The target is a bacterial antibiotic biosynthesis monooxygenase: MIVVVFRNRLREGIEKAYKDEAQAMSVIAREMPGYISHKSFTADDGERVTIVEYESEAAVRAWARDPRHVAAKRLGRKEFYSEYKVQICSLTREGRFARE

The starting design is a helical minibinder of 90 residues: NYKEIKEKLLEELMEVLGFKSKEEALNFVLDYKDGWDFLNKIKNLSKEKAEKLEDLMVKAYYLYLIKKGREKEAEEYLKDAEEVYKEYFN

Predicted starting complex, target first:
């Protein structure tokens, strides 16, 4: 399993446009073979992180090359993000807890 | 370079994906909708073959756009796809 950690900060005044684009990309990504899940968080200082889980590195490589994702990345670099960092990680261990 | 990309792409598609002819491989490219068709083929591929298929996905979309007369968009895609690759895998 691969875990992608995407940390970012948005430019000011584009939050609605970003939300619309992110929703469109979410719809497409959920249809991807090898997609498991994603969730976004916003820190108190405004930094955002999206964690995405994929079954394999091949799925991540194919998503990286998908024309719609490439176009969304270009748009994000041009219009939405003031900065970002992407980390591609292999899952080595997982533990769980949930109160019943 | 359209002709060079076309010939190499079709040969590699036959080798990697098991198409029986260049015609079959070309039809797969011309029916291109998105990367999901390629992902379904790579589920059981070795890492080496998966990396080759990734490159084939880029070339396939380029060829598709050229065949649709969208040449400027095809060149932009090649450039943008290389940028994304460097962020993820370099």
């Amino acid at each position: 399993m691969i875990v992608v950690v995407f940390r970012n900060r948005l430019r000011e005044g584009i939050e609605k446009a970003y939300k619309d684009e992110a929703q469109a990309m979410s719809v497409i990504a959920r249809e991807m073979p090898g997609y498991i899940s994603h969730k976004s968080f916003t820190a108190d200082d405004g930094e955002r992180v999206t964690i995405v889980e994929y079954e394999s590195e091949a799925a991540v490589r194919a998503w990286a090359r998908d024309p719609r994702h490439v176009a969304a990345k270009r748009l994000g670099r041009k219009e939405f993000y003031s900065e970002y960092k992407v980390q591609i990680c292999s899952l080595t261990r997982e533990g769980r807890f949930a109160r019943e | 370079n359209y002709k060079e990309i076309k010939e190499k792409l079709l040969e590699e598609l036959m080798e990697v994906l098991g198409f029986k002819s260049k015609e079959e491989a070309l039809n797969f490219v011309l029916d291109y909708k998105d990367g999901w068709d390629f992902l379904n083929k790579i589920k059981n591929l070795s890492k080496e073959k998966a990396e080759k298929l990734e490159d084939l996905m880029v070339k396939a979309y380029y060829l598709y756009l050229i065949k649709k007369g969208r040449e400027k968009e095809a060149e932009e895609y090649l450039k943008d796809a290389e940028e994304v690759y460097k962020e993820y895998f370099n």

The site is a largely helical surface rich in positive charge, with target Arg61, Arg65, Arg68, Lys73, Arg74 and Arg77 all meeting acidic binder side chains. Among these charges lie nonpolar patches: binder Trp36 rests against target Ile28, Met32, Pro33 and Trp63, while binder Tyr88 covers target Val60, Ala64, Val86 and Ile88. All structures and outcomes here are computed, so statements about binding describe the quality of a predicted interface, with no experiment behind them.

The mutant Asp37Glu leaves predicted affinity about the same. Neither side chain, in the binder's third helix, makes lasting contact with the target. Elsewhere, target Arg65 trades its salt bridge with binder Glu54 for one with Asp55 and loses a hydrogen bond to the backbone of binder Ala81. The starting design is retained.

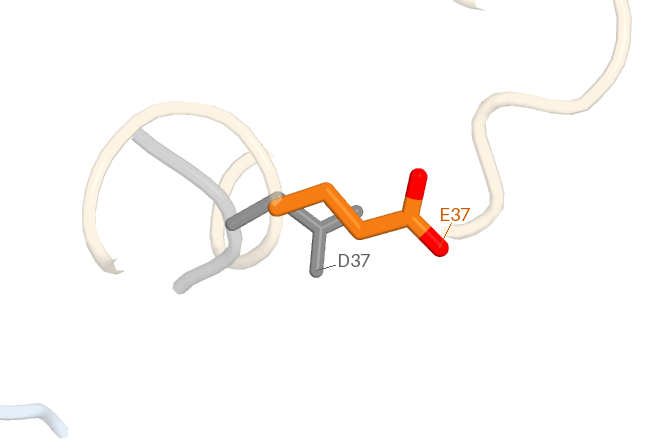
Asp37Glu, with the old side chain in gray and the new in orange; target residues, blue in these close-ups, are too distant to appear here. Dashes in these pictures mark polar contacts in a single prediction; only those that persist from model to model count as bonds in the text.

Val29Ala is predicted to boost binding. This second-helix position has no persistent target contact before or after, so the effect is probably indirect, perhaps through the binder's own packing. Binder Asp55 gains a salt bridge to target Arg65, while binder Ala81 loses its backbone hydrogen bond and binder Val84 leaves target Val70. These exchanges do not clearly explain the gain. The mutant becomes the best design so far, and Ala29 is carried forward.

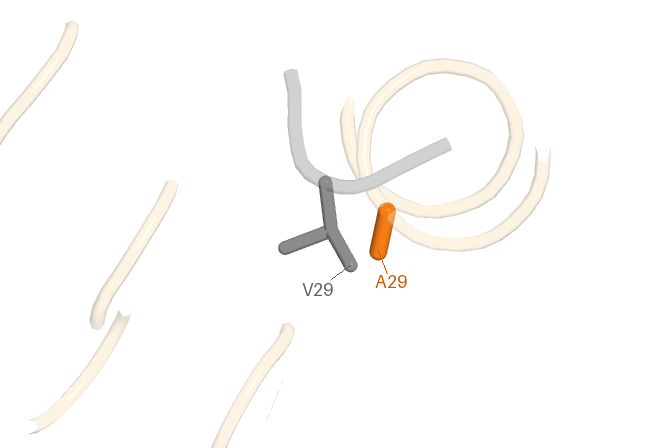
Val29Ala, with no target residue near enough to be drawn.

With Ala81Arg, predicted affinity falls sharply. The alanine, in the binder's fifth helix, sits against target Arg65, and the mutant cannot be placed reliably on the target. A long, positive side chain probably both crowds and repels that arginine. Ala81 stays.

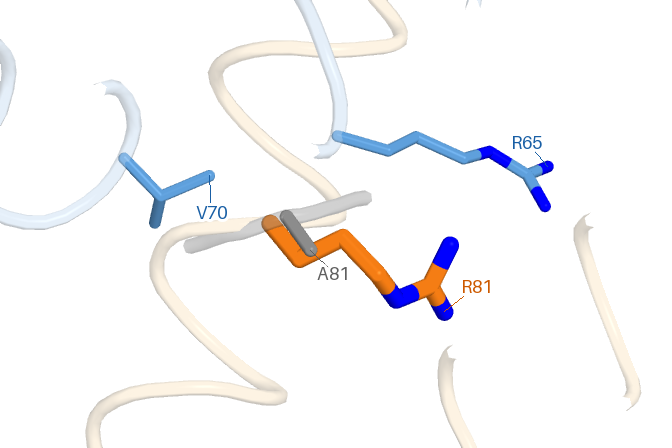
Ala81Arg beside target Arg65 and Val70.

Asp34Glu + Tyr88His is expected to be a much weaker binder. Asp34, in a binder loop, only grazes target Arg68, whereas Tyr88 in the fifth helix lies across target Val60, Ala64, His69, Val86 and Ile88. No dependable model of the complex emerges. A smaller, more polar histidine could cover this mostly nonpolar patch poorly, but the effects of the two mutations cannot be separated. Both are discarded.

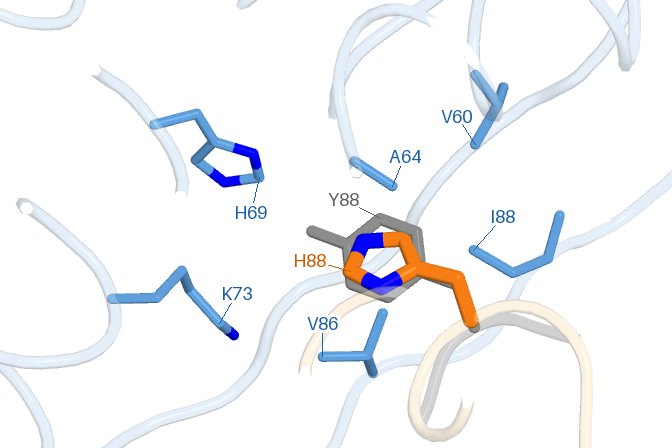
Tyr88His among target Val60, Ala64, His69, Lys73, Val86 and Ile88.

Glu87Val is predicted to diminish binding greatly. From the fifth helix, the glutamate forms salt bridges with target Lys73 and Arg77, and it both touches and hydrogen bonds to target Tyr84. Valine is short and uncharged and can supply none of those polar interactions, which may be why the mutant's position on the target becomes uncertain. Glu87 is kept.

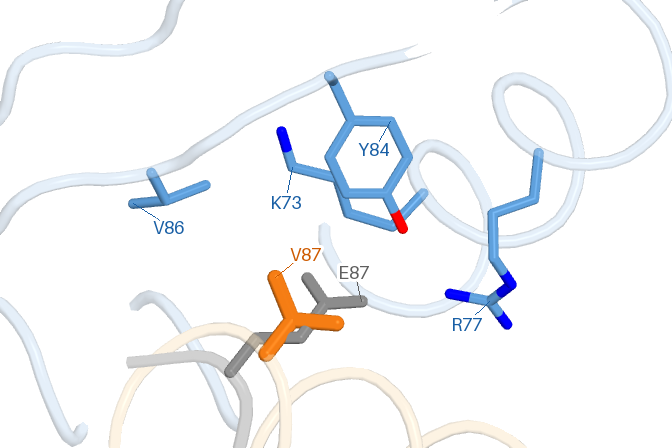
Glu87Val with target Lys73, Arg77, Tyr84 and Val86.

The modelled interface deteriorates with Tyr85Glu. The fifth-helix tyrosine leans on target Arg65, and glutamate preserves that contact while adding a salt bridge. However, binder Glu54 loses its own bridge to the same arginine. New contacts from binder Glu54 to target Ala58 and from binder Met57 to target Asp66 apparently do not compensate. The added acid may merely compete for a charge that already has partners, at the cost of a broad aromatic surface. The tyrosine remains.

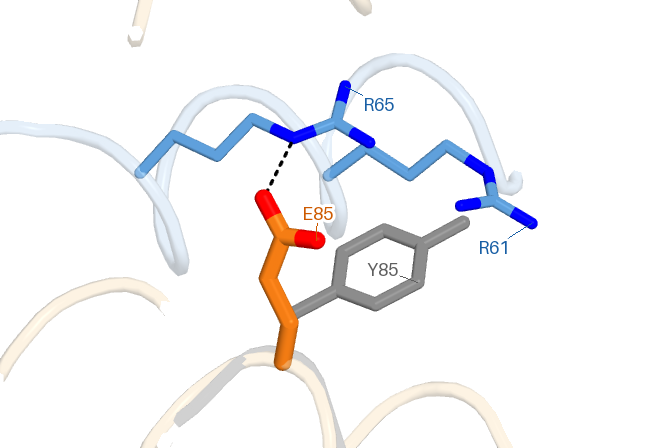
Tyr85Glu near target Arg61 and Arg65.

Predicted affinity also falls for Ala81Val + Tyr85Glu, relative to the best design so far. Glu85 again pairs with target Arg65, while Val81 only brushes target Arg65 and Val70, despite being larger than the alanine that nestled against the arginine. Binder Met57 and Phe89 pick up contacts with target Arg65 and Ala64, respectively. Since Tyr85Glu is unfavorable alone, the most that can be said is that valine does not rescue it. Neither mutation is kept.

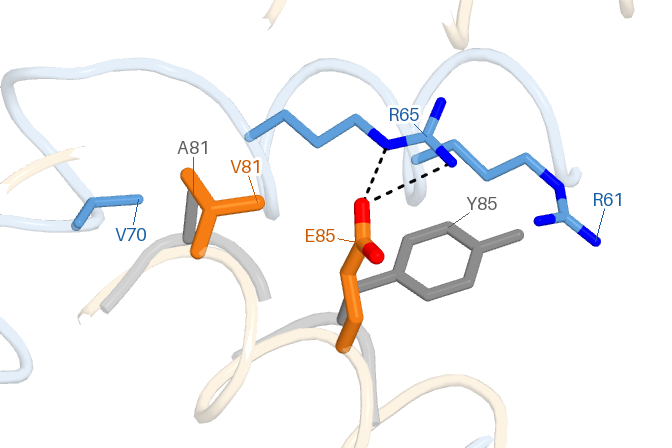
Ala81Val + Tyr85Glu with target Arg61, Arg65 and Val70.

The Ile42Val mutant is expected to be a weaker binder. Isoleucine in the third helix just reaches target Ala58, and valine, one carbon smaller, has no lasting target contact. Nearby binder Leu39 loses its contact with target Pro33, although binder Val84 regains target Val70. The larger side chain may help support the packing around it, and it is retained.

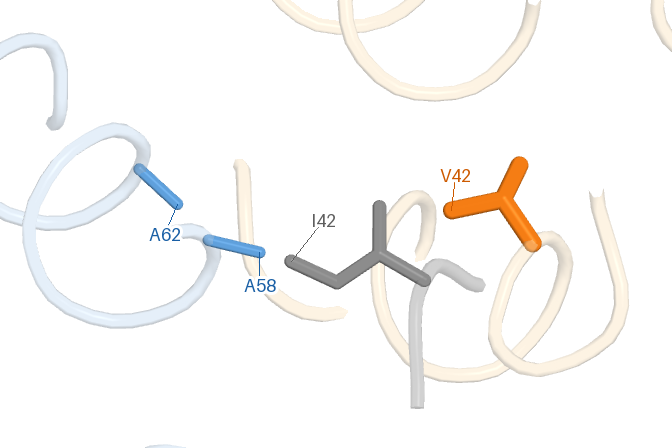
Ile42Val facing target Ala58 and Ala62.

Glu51Asp + Glu87Gln brings a large drop in predicted affinity. In the fourth helix, Glu51 lies along target Arg61 and forms a salt bridge with it, but the shorter aspartate hardly reaches. Gln87 keeps the packing and hydrogen bond with target Tyr84 yet loses the bridges to target Lys73 and Arg77. Binder Ala81 and Val84 both gain contact with target Val70. Lost charge pairing is a plausible cause, though each mutation's share is unknown, and the pair is set aside.

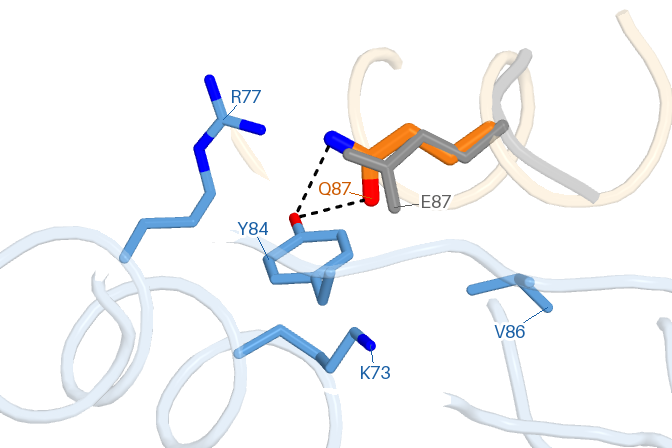
Glu87Gln beside target Lys73, Arg77, Tyr84 and Val86.

With Glu51Gln + Tyr77Asn, the modelled interface deteriorates severely. Glutamine removes the charge that pairs with target Arg61. Tyr77, in the binder's fifth helix, rests on target Pro67 and Val70 and hydrogen bonds to the backbone of target Arg65, a distance that asparagine is unlikely to span. The mutant has no trustworthy bound arrangement, and either change could be responsible. Neither goes forward.

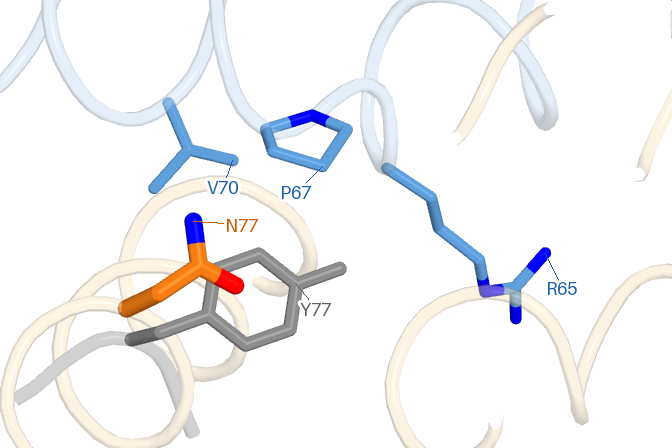
Tyr77Asn with target Arg65, Pro67 and Val70.

Glu51Ile + Tyr64Ile is predicted to boost binding greatly. Ile51 gives up the salt bridge with target Arg61 but still lies against it, plausibly because an arginine's hydrocarbon stem suits a nonpolar neighbor. Binder position 64, also in the fourth helix, makes no sustained target contact with either side chain. Elsewhere, binder Lys47 gains a salt bridge to target Glu57 and binder Phe89 reaches target Ala64, while binder Asp34 comes near the like charge of target Asp66. The benefit could arise at the interface, within the binder or both, and neither mutation can be credited alone. Both join Ala29 in the best design so far.

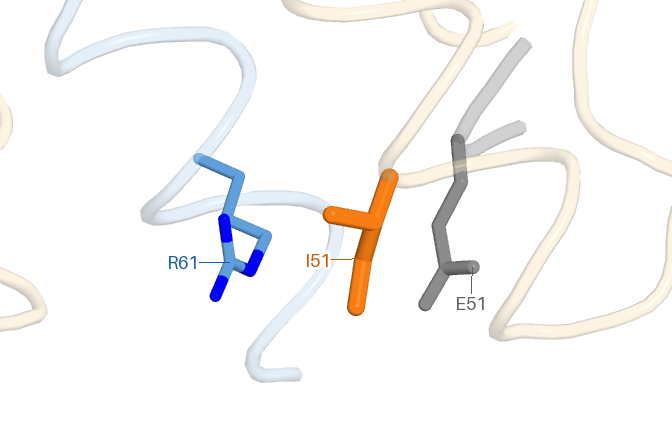
Glu51Ile against target Arg61.

On this background, Asp55Ile makes predicted affinity fall steeply. The fourth-helix aspartate forms a salt bridge with target Arg65, and with isoleucine the binder finds no convincing placement. The lost charge is a likely reason, and a reminder that the same acid-to-isoleucine exchange need not suit two different arginines. Asp55 stays.

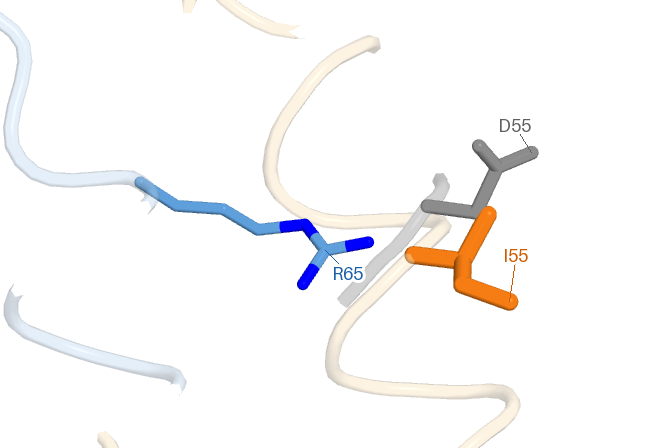
Asp55Ile next to target Arg65.

Glu54Arg is expected to be a far weaker binder. Glu54 extends from the fourth helix to target Arg61 and Arg65, packing against both and forming a salt bridge with each. Reversing its charge would turn attraction into repulsion, which probably explains why the complex can no longer be modelled with confidence. The mutation is dropped.

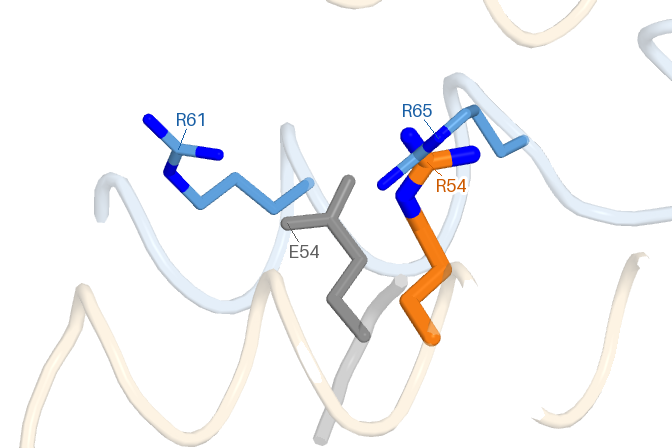
Glu54Arg, laid onto the earlier design's pose, with target Arg61 and Arg65.

Asp55Phe + Glu76Asp is predicted to diminish binding severely. Phenylalanine cannot replace the salt bridge to target Arg65, and shortening Glu76 in the fifth helix may strain its packing and salt bridge with target Arg74. There is no reliable structure in which to check this. Given the result for Asp55Ile, losing Asp55 could be enough, so the effect of Glu76Asp remains open. Both original residues are kept.

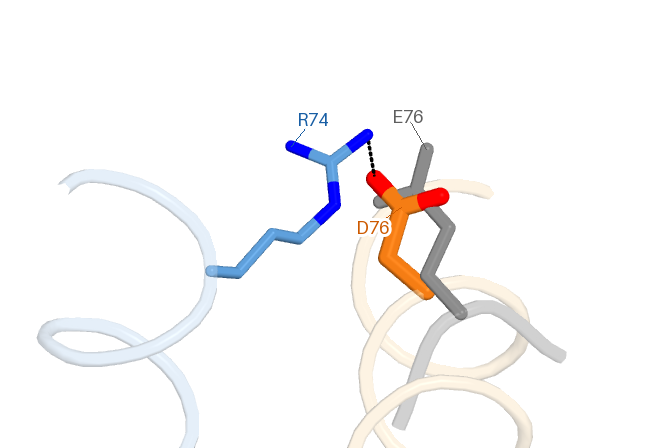
Glu76Asp beside target Arg74.

Predicted affinity falls with Glu54Asp. Aspartate maintains the salt bridges to target Arg61 and Arg65 but packs only against Arg61. Binder Ala50 gains contact with target Ala58, while binder Phe38, Leu39 and Lys47 lose their respective contacts with target Ala62, Pro33 and Glu57. The shorter acid may hold its partners only by drawing the binder out of its preferred fit. Length seems to matter along with charge, and Glu54 remains.

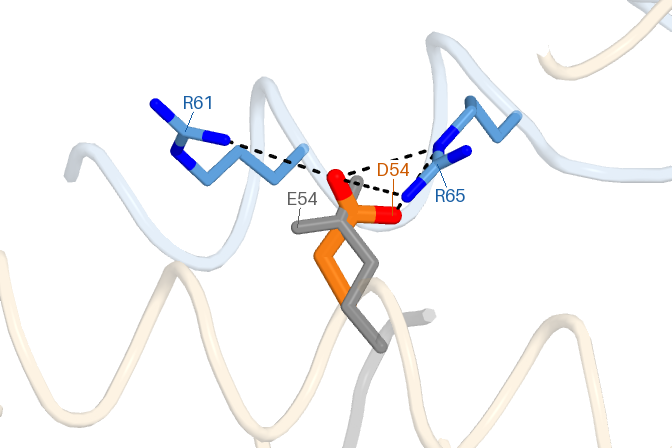
Glu54Asp with target Arg61 and Arg65.

The modelled interface deteriorates greatly with Gly35Pro + Ile51Glu. Gly35, in a binder loop, makes a backbone hydrogen bond to target Asp66. Proline, which is rigid and has no backbone amide hydrogen, instead presses against target Asp66 and Pro67. Binder Asp34 moves away from target Asp66 and loses its bridge to target Arg68, and binder Phe38 leaves target Ala62, though binder Met57 and Val84 gain packing. The restored Glu51 only skims target Arg61. A reshaped loop and the loss of isoleucine may both contribute, and neither change is adopted.

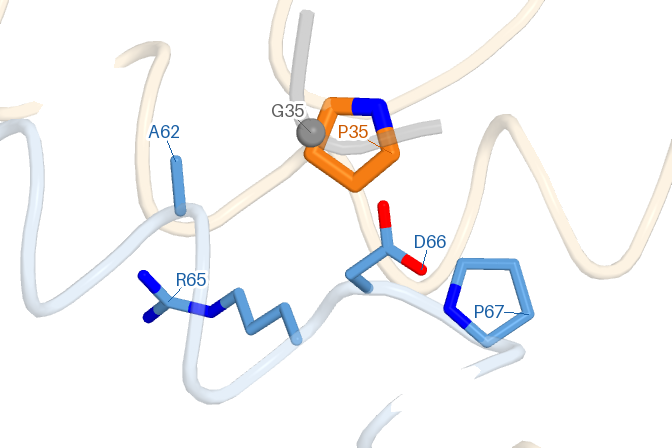
Gly35Pro near target Ala62, Arg65, Asp66 and Pro67.

Phe38Tyr + Phe89Gln sharply lowers predicted affinity. In the third helix, Tyr38 loses the contact that phenylalanine makes with target Ala62. In the fifth, Phe89 covers target Val60, Arg61 and Ala64, whereas glutamine holds only Arg61. The binder shifts: its Tyr32 meets target Arg65 and Pro67 and its Trp36 reaches target Ala62, but its loop loses the bonds to target Asp66 and Arg68. Both mutations add polarity opposite nonpolar surface, so either could be at fault. The phenylalanines stay.

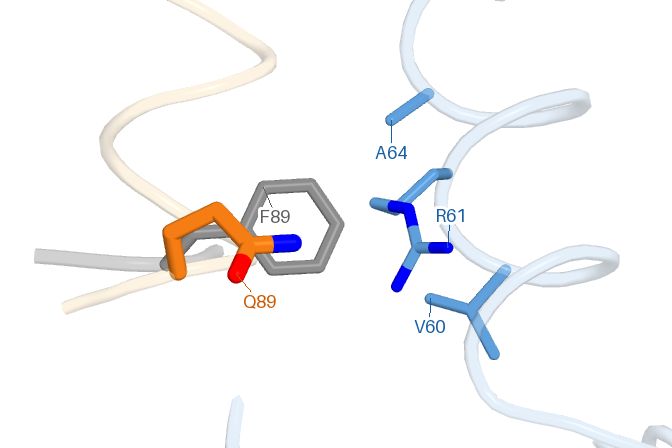
Phe89Gln with target Val60, Arg61 and Ala64.

The Asp55Trp mutant is expected to bind much more weakly. The salt bridge to target Arg65 disappears, and tryptophan, for all its size, finds no stable target contact. The binder changes position, breaking the links from its Asp34 and Gly35 to target Arg68 and Asp66. Together with the isoleucine and phenylalanine mutants, this suggests that nonpolar bulk cannot substitute for the acid here. Asp55 is retained.

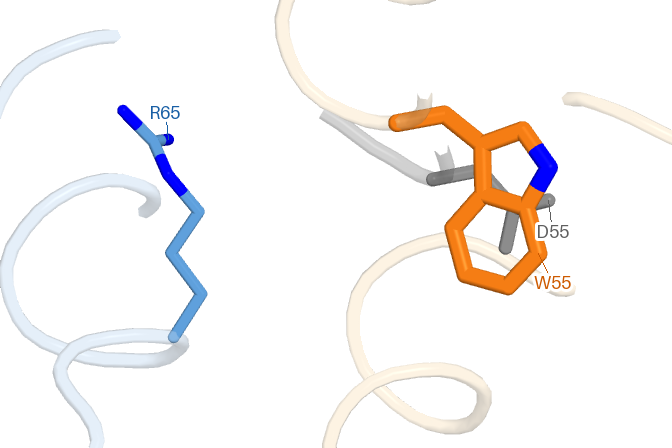
Asp55Trp near target Arg65.

Val58Glu is predicted to diminish binding drastically. The fourth-helix valine sits against target Arg65, and the mutant yields no credible bound structure. Although glutamate could in principle pair with arginine, binder Glu54 and Asp55 already do so. Another acid may repel them while removing a snug nonpolar contact, and Val58 is kept.

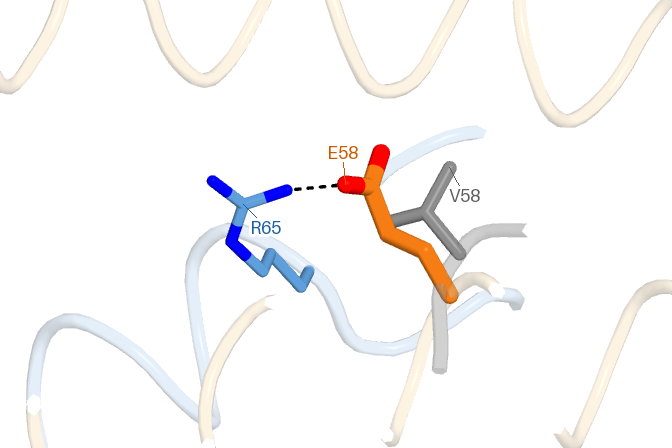
Val58Glu beside target Arg65.

The best design overall is Val29Ala + Glu51Ile + Tyr64Ile, which has a confidently modelled interface and is predicted to bind far better than the starting design: NYKEIKEKLLEELMEVLGFKSKEEALNFALDYKDGWDFLNKIKNLSKEKAIKLEDLMVKAYYLILIKKGREKEAEEYLKDAEEVYKEYFN

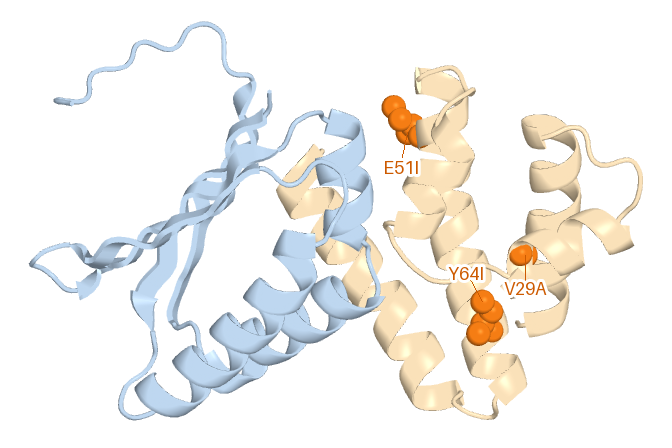
The whole final complex, with the target in pale blue, the binder in pale orange and the side chains that differ from the start as orange spheres.

For this target, the predictions favor a binder that places acids precisely against the basic side chains. The clearest cases are binder Glu54 between target Arg61 and Arg65, binder Asp55 at target Arg65, and binder Glu87 at target Lys73 and Arg77. At position 54, glutamate is preferred to the shorter aspartate. Binder Glu76 and Asp80 pair with target Arg74, although their individual importance is untested.

The predictions also favor packing against the arginines themselves: binder Val58, Tyr85 and a small residue at position 81 around target Arg65, and binder Ile51, introduced together with Ile64, along target Arg61. The binder's aromatic Trp36, Phe38, Tyr77, Tyr88 and Phe89 cover the nonpolar patches, though support for them comes only from modelled contacts or paired mutations. Binder Ala29 and Ile42 are preferred despite little or no direct contact. The changes to avoid are those that put positive charge beside target Arg65, crowd further acids around it at the expense of packing, or replace the acids at binder positions 55 and 87 with nonpolar side chains.